Side-chain edits in a minibinder against an Aurantimicrobium DUF86 protein

The binder covered a mostly helical surface of the DUF86 domain-containing protein from Aurantimicrobium. One stretch of that surface was rich in arginine and histidine, while another mixed leucines with acidic side chains.

Target sequence: MSRTDEELVRDALNHLEMLKYHLTKGPFEDPTVSDAVNMRLAAALETISQTSTVLRDTYFSDDWRHMKSMRNRISHGYSLLDLELVQGTIAEDVPHFELQLRKALRELST

Starting minibinder, 64 residues: NKVIKEIARILYKEVRKELMIIGDQMDQLMERGLDGGEEYRILKEKYAKLKVLFHKYKAIKKAQ

Here is the predicted structure of the unmutated complex.
Amino acid sequence: MSRTDEELVRDALNHLEMLKYHLTKGPFEDPTVSDAVNMRLAAALETISQTSTVLRDTYFSDDWRHMKSMRNRISHGYSLLDLELVQGTIAEDVPHFELQLRKALRELST
Amino acid sequence: NKVIKEIARILYKEVRKELMIIGDQMDQLMERGLDGGEEYRILKEKYAKLKVLFHKYKAIKKAQ
């Protein structure tokens, strides 16, 4: 039995909380920090990819395409990964993405 | 100038998004063994041009 959209959104939020926890452990340029952060980012994005198309269209619409590409790049070519692009994504996109996930969770839980 | 920096920040974000998409497309072609073909060459040239813009806008948005 597959997980519900609510369960998936909750799991994605947990991954993002762990991402933020790992960022408290040192600078992103430390490979131990960046490896842990990248793993959690990829896990969050993979979890969102398992949600329904309706959920993604409602909460992420145009934003999902480039975030799916980021997940693919982390998963496929980690050694070719441009950490500067990842760092920009964490600073510029992840806060909005988290906000939309929390909105989705509230609406799914009521 | 605040306006110039804000425009650069917007363009930086848009170029960064496009680099992610093009990079993913290039990765997919490489997996298929098609990285010696015309489609890959066009994407590689576009990626390189966007990286120049990415660094340009990054510098402008950070300027004092």

All structures and outcomes described here were predicted by a model, and none was measured. Each mutant was compared with its parent, the best design up to that point. Of the residues named below, those numbered up to 62 belong to the binder, and those from 63 onward to the target.

1. G23E+Q25W changed two residues on the binder's first helix: Gly23 had grazed target Arg73, and Gln25 had grazed Arg65. The predicted effect was to reduce binding. No reliable pose emerged, so the cause was uncertain, though the larger side chains may have crowded the interface.

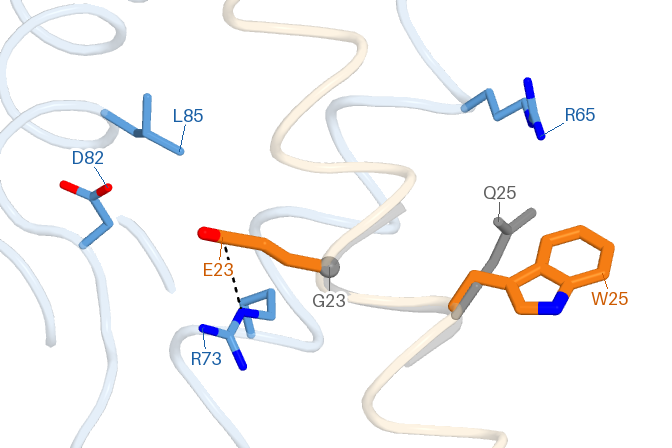
G23E+Q25W, with old side chains in gray, new ones in orange, and target Arg65, Arg73, Asp82 and Leu85 in blue. Dashes in these pictures mark polar contacts in a single prediction; a bond that most other predictions lack is treated as absent in the text.

2. R9H+K17H replaced first-helix residues that had formed salt bridges, Arg9 with target Glu92 and Lys17 with Asp63; Lys17 also lay against His66. The modelled interface became stronger, and this mutant became the parent. His9 hydrogen-bonded to Glu92, while His17 stayed against His66 and hydrogen-bonded to Asp93. Compact polar rings may have suited these sites, though neither edit was tested alone.

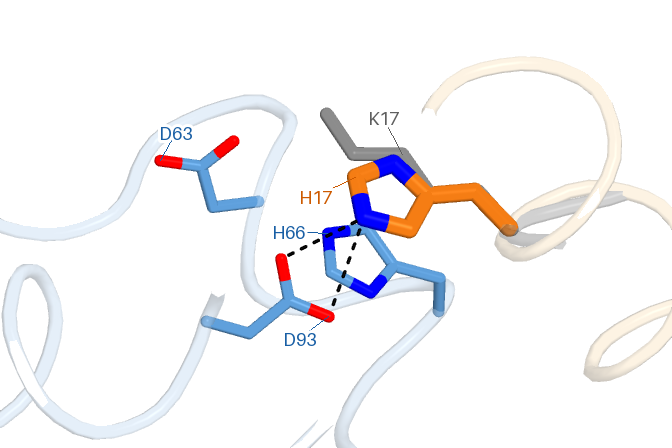
K17H with target Asp63, His66 and Asp93.

3. H17R+D24E altered His17, which touched target His66 and Asp93, and first-helix Asp24, which hydrogen-bonded to Ser69 and Asn72. Put simply, the binder was expected to stick less tightly. Both longer side chains kept their partners, but binder Arg16 lost its salt bridge to Glu92, suggesting that the extra length disturbed the surrounding fit.

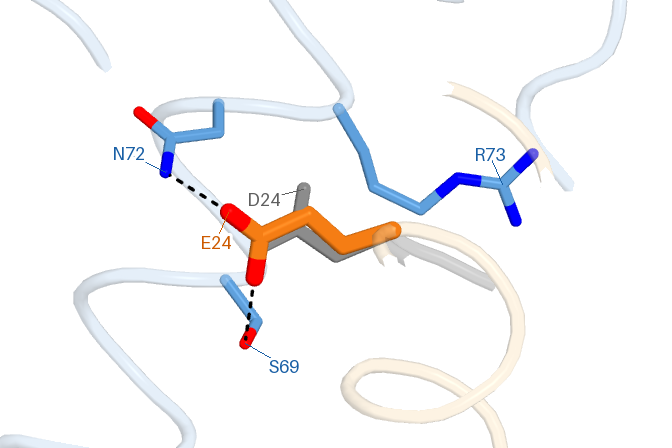
D24E with target Ser69, Asn72 and Arg73.

4. L53I changed a second-helix leucine that made no lasting contact with the target. The computed interface was plausibly less stable. Ile53 made none either, while binder Met20 lost contact with His66 and Lys51 lost its bridge to Glu84. Isoleucine, branched near the backbone, perhaps shifted the helices.

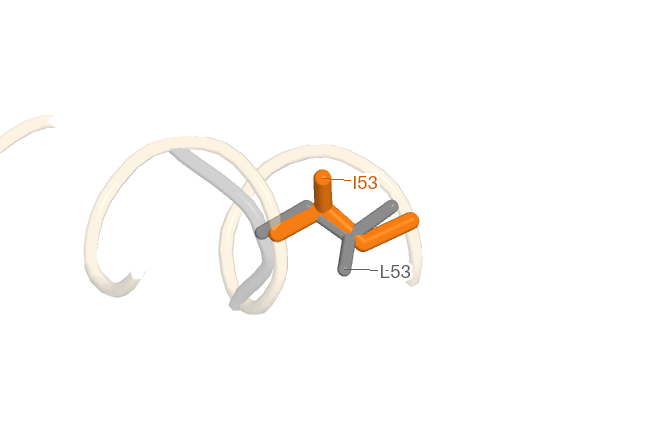
L53I, with no target residue near enough to draw.

5. K62D reversed a charge near the end of the second helix, where Lys62 had no consistent target partner. By the model's reckoning this was a stronger binder, and it was carried forward. Asp62 also had no partner, and the contacts did not explain the gain.

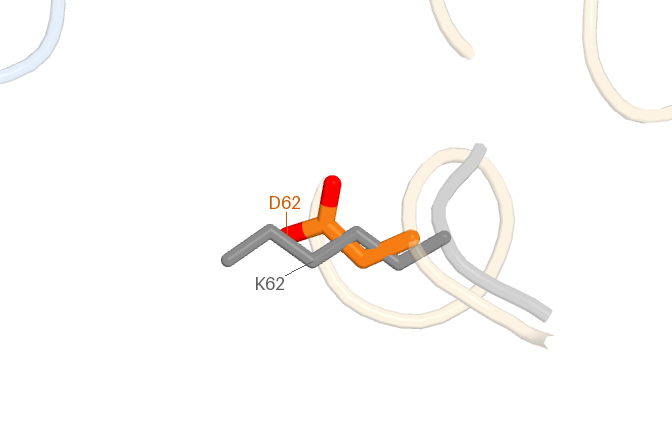
K62D, with no target residue within drawing range.

6. R16S shortened first-helix Arg16, which lay against target Leu85 and Gly88 and bridged to Glu92 and Asp93. The edit reduced predicted binding. Ser16 only brushed Leu85, presumably lacking both the reach and the charge to engage the acidic pair.

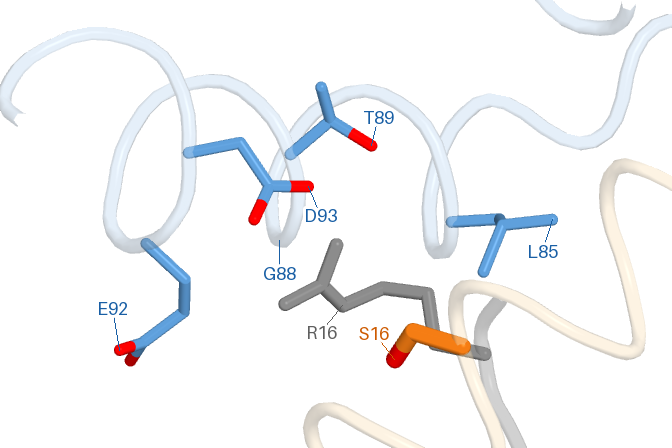
R16S with target Leu85, Gly88, Thr89, Glu92 and Asp93.

7. M20I+E31R edited the first helix, where Met20 rested on target His66 and Met70, and Glu31 hydrogen-bonded to His76. The predicted interface became far stronger, making this the new parent. Ile20 nestled among Ser69, Met70 and Leu85, Arg31 lay against His76, and binder Tyr12 gained contact with Glu92. Isoleucine may have filled the nonpolar patch better, but the credit belonged to the pair.

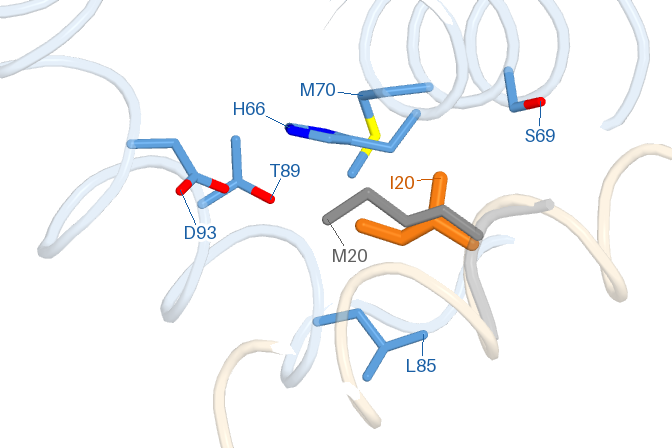
M20I with target His66, Ser69, Met70 and Leu85.

8. R16N+D27W replaced Arg16, bonded to target Thr89, Glu92 and Asp93, and first-helix Asp27, paired with Arg73. In short, the binder was predicted to hold far less tightly. The model could not place it with confidence. Removing salt bridges at two separate points probably left the helix poorly anchored.

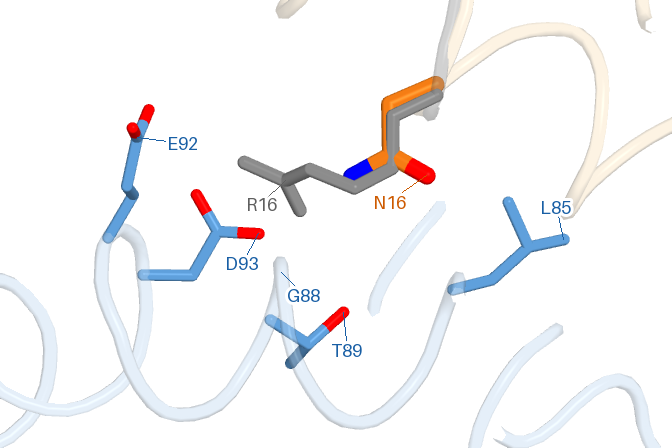
R16N, laid onto the parent's pose, with target Leu85, Thr89, Glu92 and Asp93.

9. D24N+D27H removed two negative charges: Asp24 had bonded to target Ser69 and Asn72, and Asp27 to Arg73. The modelled interface was plausibly less stable. Asn24 hydrogen-bonded to the backbone of Ser69 and Arg73, and His27 leaned on His76 and Gly77. These contacts apparently did not replace the charge pairing with Arg73.

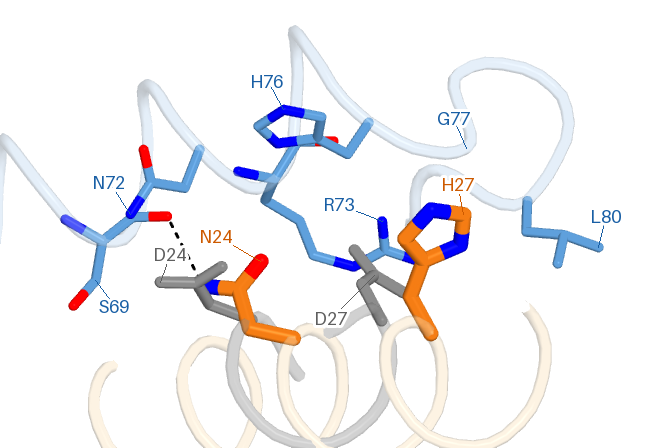
D24N+D27H with target Ser69, Asn72, Arg73, His76 and Gly77.

10. L19F+F54Y enlarged one residue on each helix; both had touched target Leu85, and Phe54 also met Glu84. The model judged this a weaker binder than the parent. The new rings kept those partners, but binder Ile20 lost Leu85, and the bridges from Arg16 to Glu92 and Lys51 to Asp82 disappeared. Crowding around Leu85 was a possible cause.

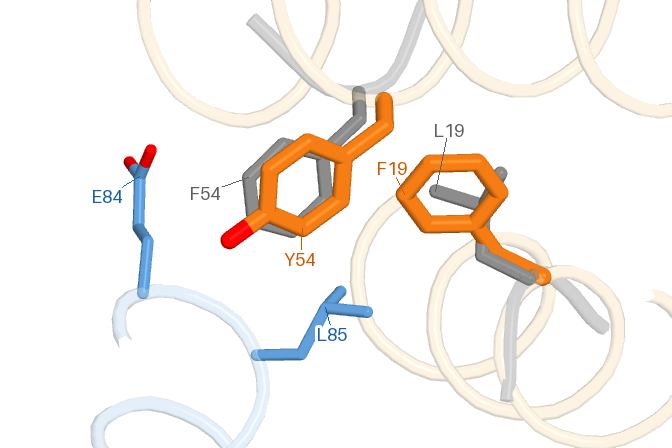
L19F+F54Y with target Glu84 and Leu85.

11. K13R+I20Q changed first-helix Lys13, which skimmed target Asp93, and Ile20, seated against Ser69, Met70 and Leu85. Together the edits lowered computed binding. Arg13 scarcely reached Glu92, while Gln20 kept Met70 and Leu85 and hydrogen-bonded to Arg73. That bond may not have repaid the cost of putting an amide among nonpolar groups.

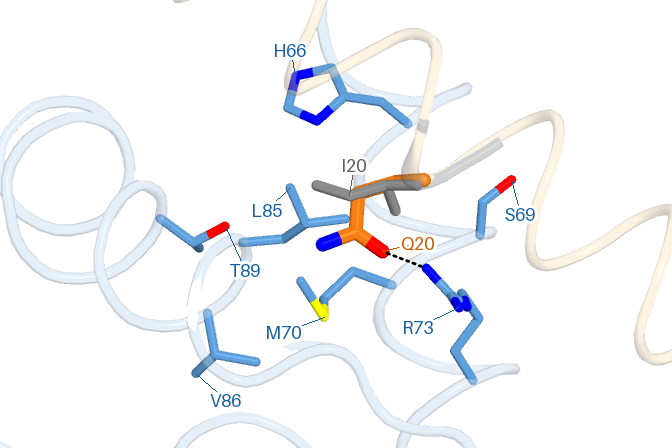
I20Q with target Ser69, Met70, Arg73 and Leu85.

12. R16I+Q25E exchanged Arg16, with its links to target Thr89, Glu92 and Asp93, and Gln25, at the fringe of Arg65. The interface became far weaker in the prediction. Ile16 touched Leu85, Gly88 and Glu92 but made no polar bonds, and Glu25 remained marginal. Packing alone seemed insufficient at position 16.

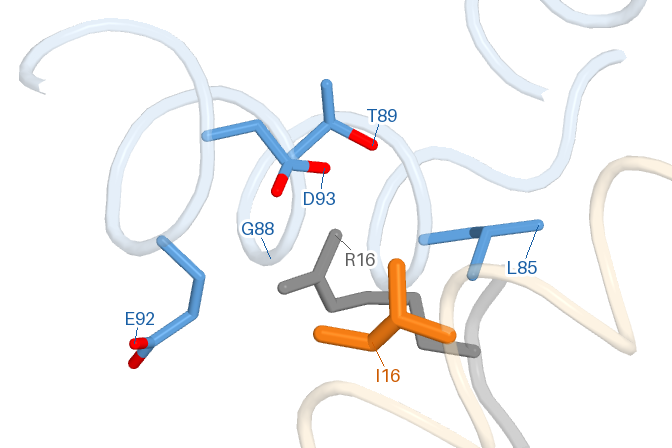
R16I with target Leu85, Gly88, Thr89, Glu92 and Asp93.

13. Y12L+I21K altered first-helix Tyr12, which rested on target Glu92, and Ile21, which rested on Arg65 and His66. Put simply, the expected grip was looser. Leu12 had no lasting contact, and Lys21 only grazed Ser69. Lost packing was the likely reason, perhaps compounded by a positive charge near Arg65.

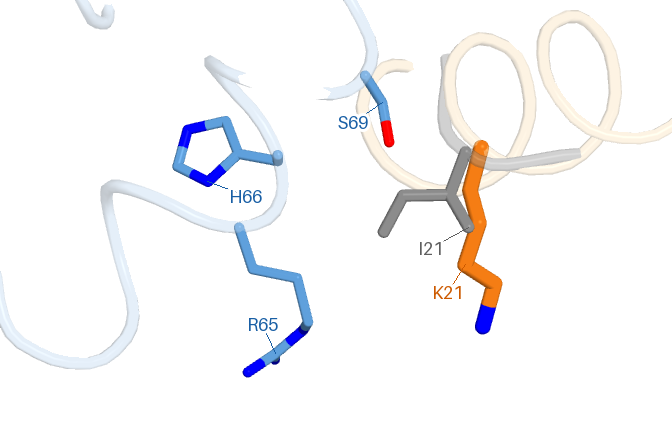
I21K with target Arg65, His66 and Ser69.

14. D24Y+M30Y replaced Asp24, the partner of target Ser69 and Asn72, and first-helix Met30, which lay on Leu80. The resulting interface was modelled as plausibly less stable. Tyr24 touched Ser69, Asn72 and Arg73 but hydrogen-bonded only to Asn72, and Tyr30 hardly met Leu80. The rigid rings probably fitted less well than the originals.

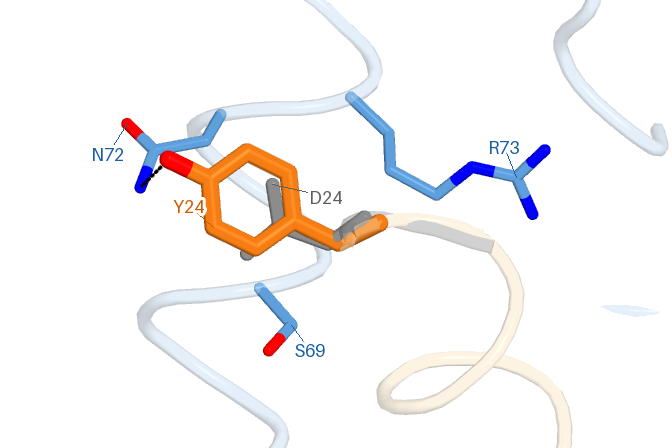
D24Y with target Ser69, Asn72 and Arg73.

15. I20E+R31Y changed Ile20, set among target Ser69, Met70 and Leu85, and Arg31, beside His76. By the model's reckoning this was a far weaker binder. Glu20 touched Met70 and hydrogen-bonded to Thr89 but sat close to Asp93, while Tyr31 found no regular partner. Charge repulsion and lost packing may both have contributed.

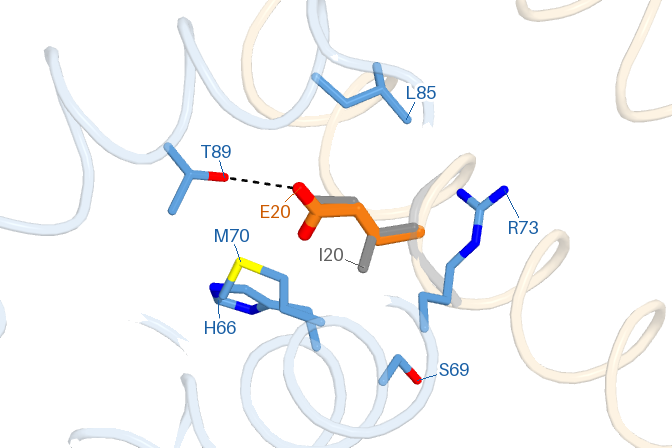
I20E with target Ser69, Met70, Leu85 and Thr89.

16. L19I+R31N edited Leu19, against target Leu85, and Arg31, against His76. This did essentially nothing to predicted binding, and the parent was kept. Ile19 still met Leu85, and Asn31 hydrogen-bonded to the His76 backbone, so each plausibly stood in for its predecessor.

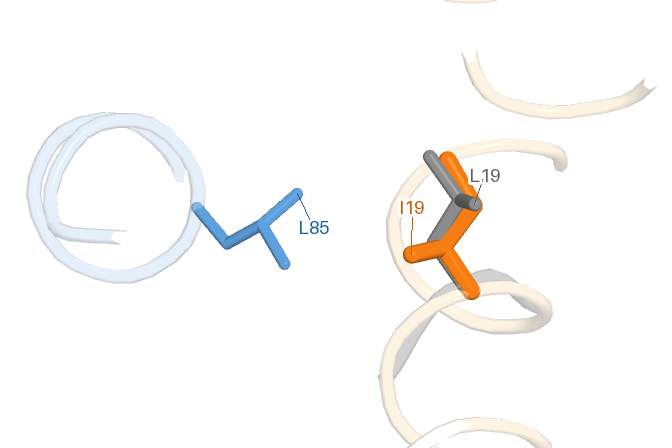
L19I with target Leu85.

17. F54L+H55R changed second-helix Phe54, which covered target Glu84 and Leu85, and His55, which hydrogen-bonded to Glu84. The computed interface became neither stronger nor weaker, so the parent stayed. Leu54 made only glancing contact, while Arg55 formed a salt bridge with Glu84 that may have offset the lost packing.

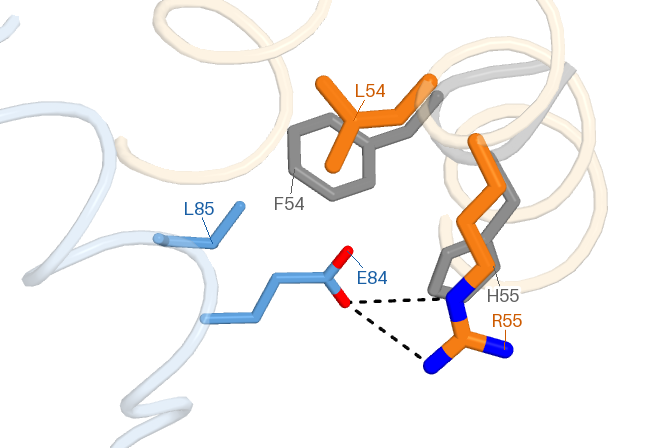
F54L+H55R with target Glu84 and Leu85.

The best design overall carried R9H+K17H+M20I+E31R+K62D. It was predicted to bind far better than the start, with a confidently modelled interface.

Final sequence: NKVIKEIAHILYKEVRHELIIIGDQMDQLMRRGLDGGEEYRILKEKYAKLKVLFHKYKAIKDAQ

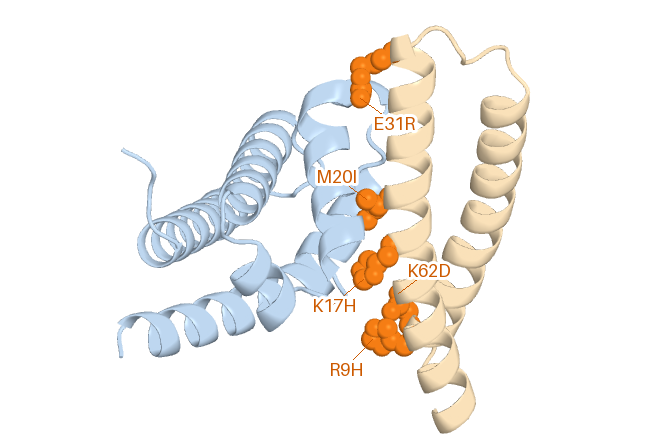
The final complex, with the target in pale blue, the binder in pale orange, and side chains that differ from the start as orange spheres.

Against this target, the predictions favored an interface carried mainly by the binder's first helix. They favored arginine at 16, reaching target Glu92 and Asp93, and a nonpolar isoleucine at 20, against Met70 and Leu85. Aspartate was preferred at 24, facing Ser69 and Asn72, and at 27, facing Arg73. Histidines at 9 and 17 supplied hydrogen bonds, and Tyr12, Ile21 and Met30 supplied packing. Most of these preferences were inferred from paired edits.

There appeared to be more freedom at 19 (leucine or isoleucine), at 31 (arginine or asparagine), and at 54 and 55, where the second helix met target Glu84 and Leu85. The predictions disfavored mutants with a short, uncharged residue at 16, a polar or acidic one at 20, a larger or neutral one at 24, or added aromatic bulk around target Leu85.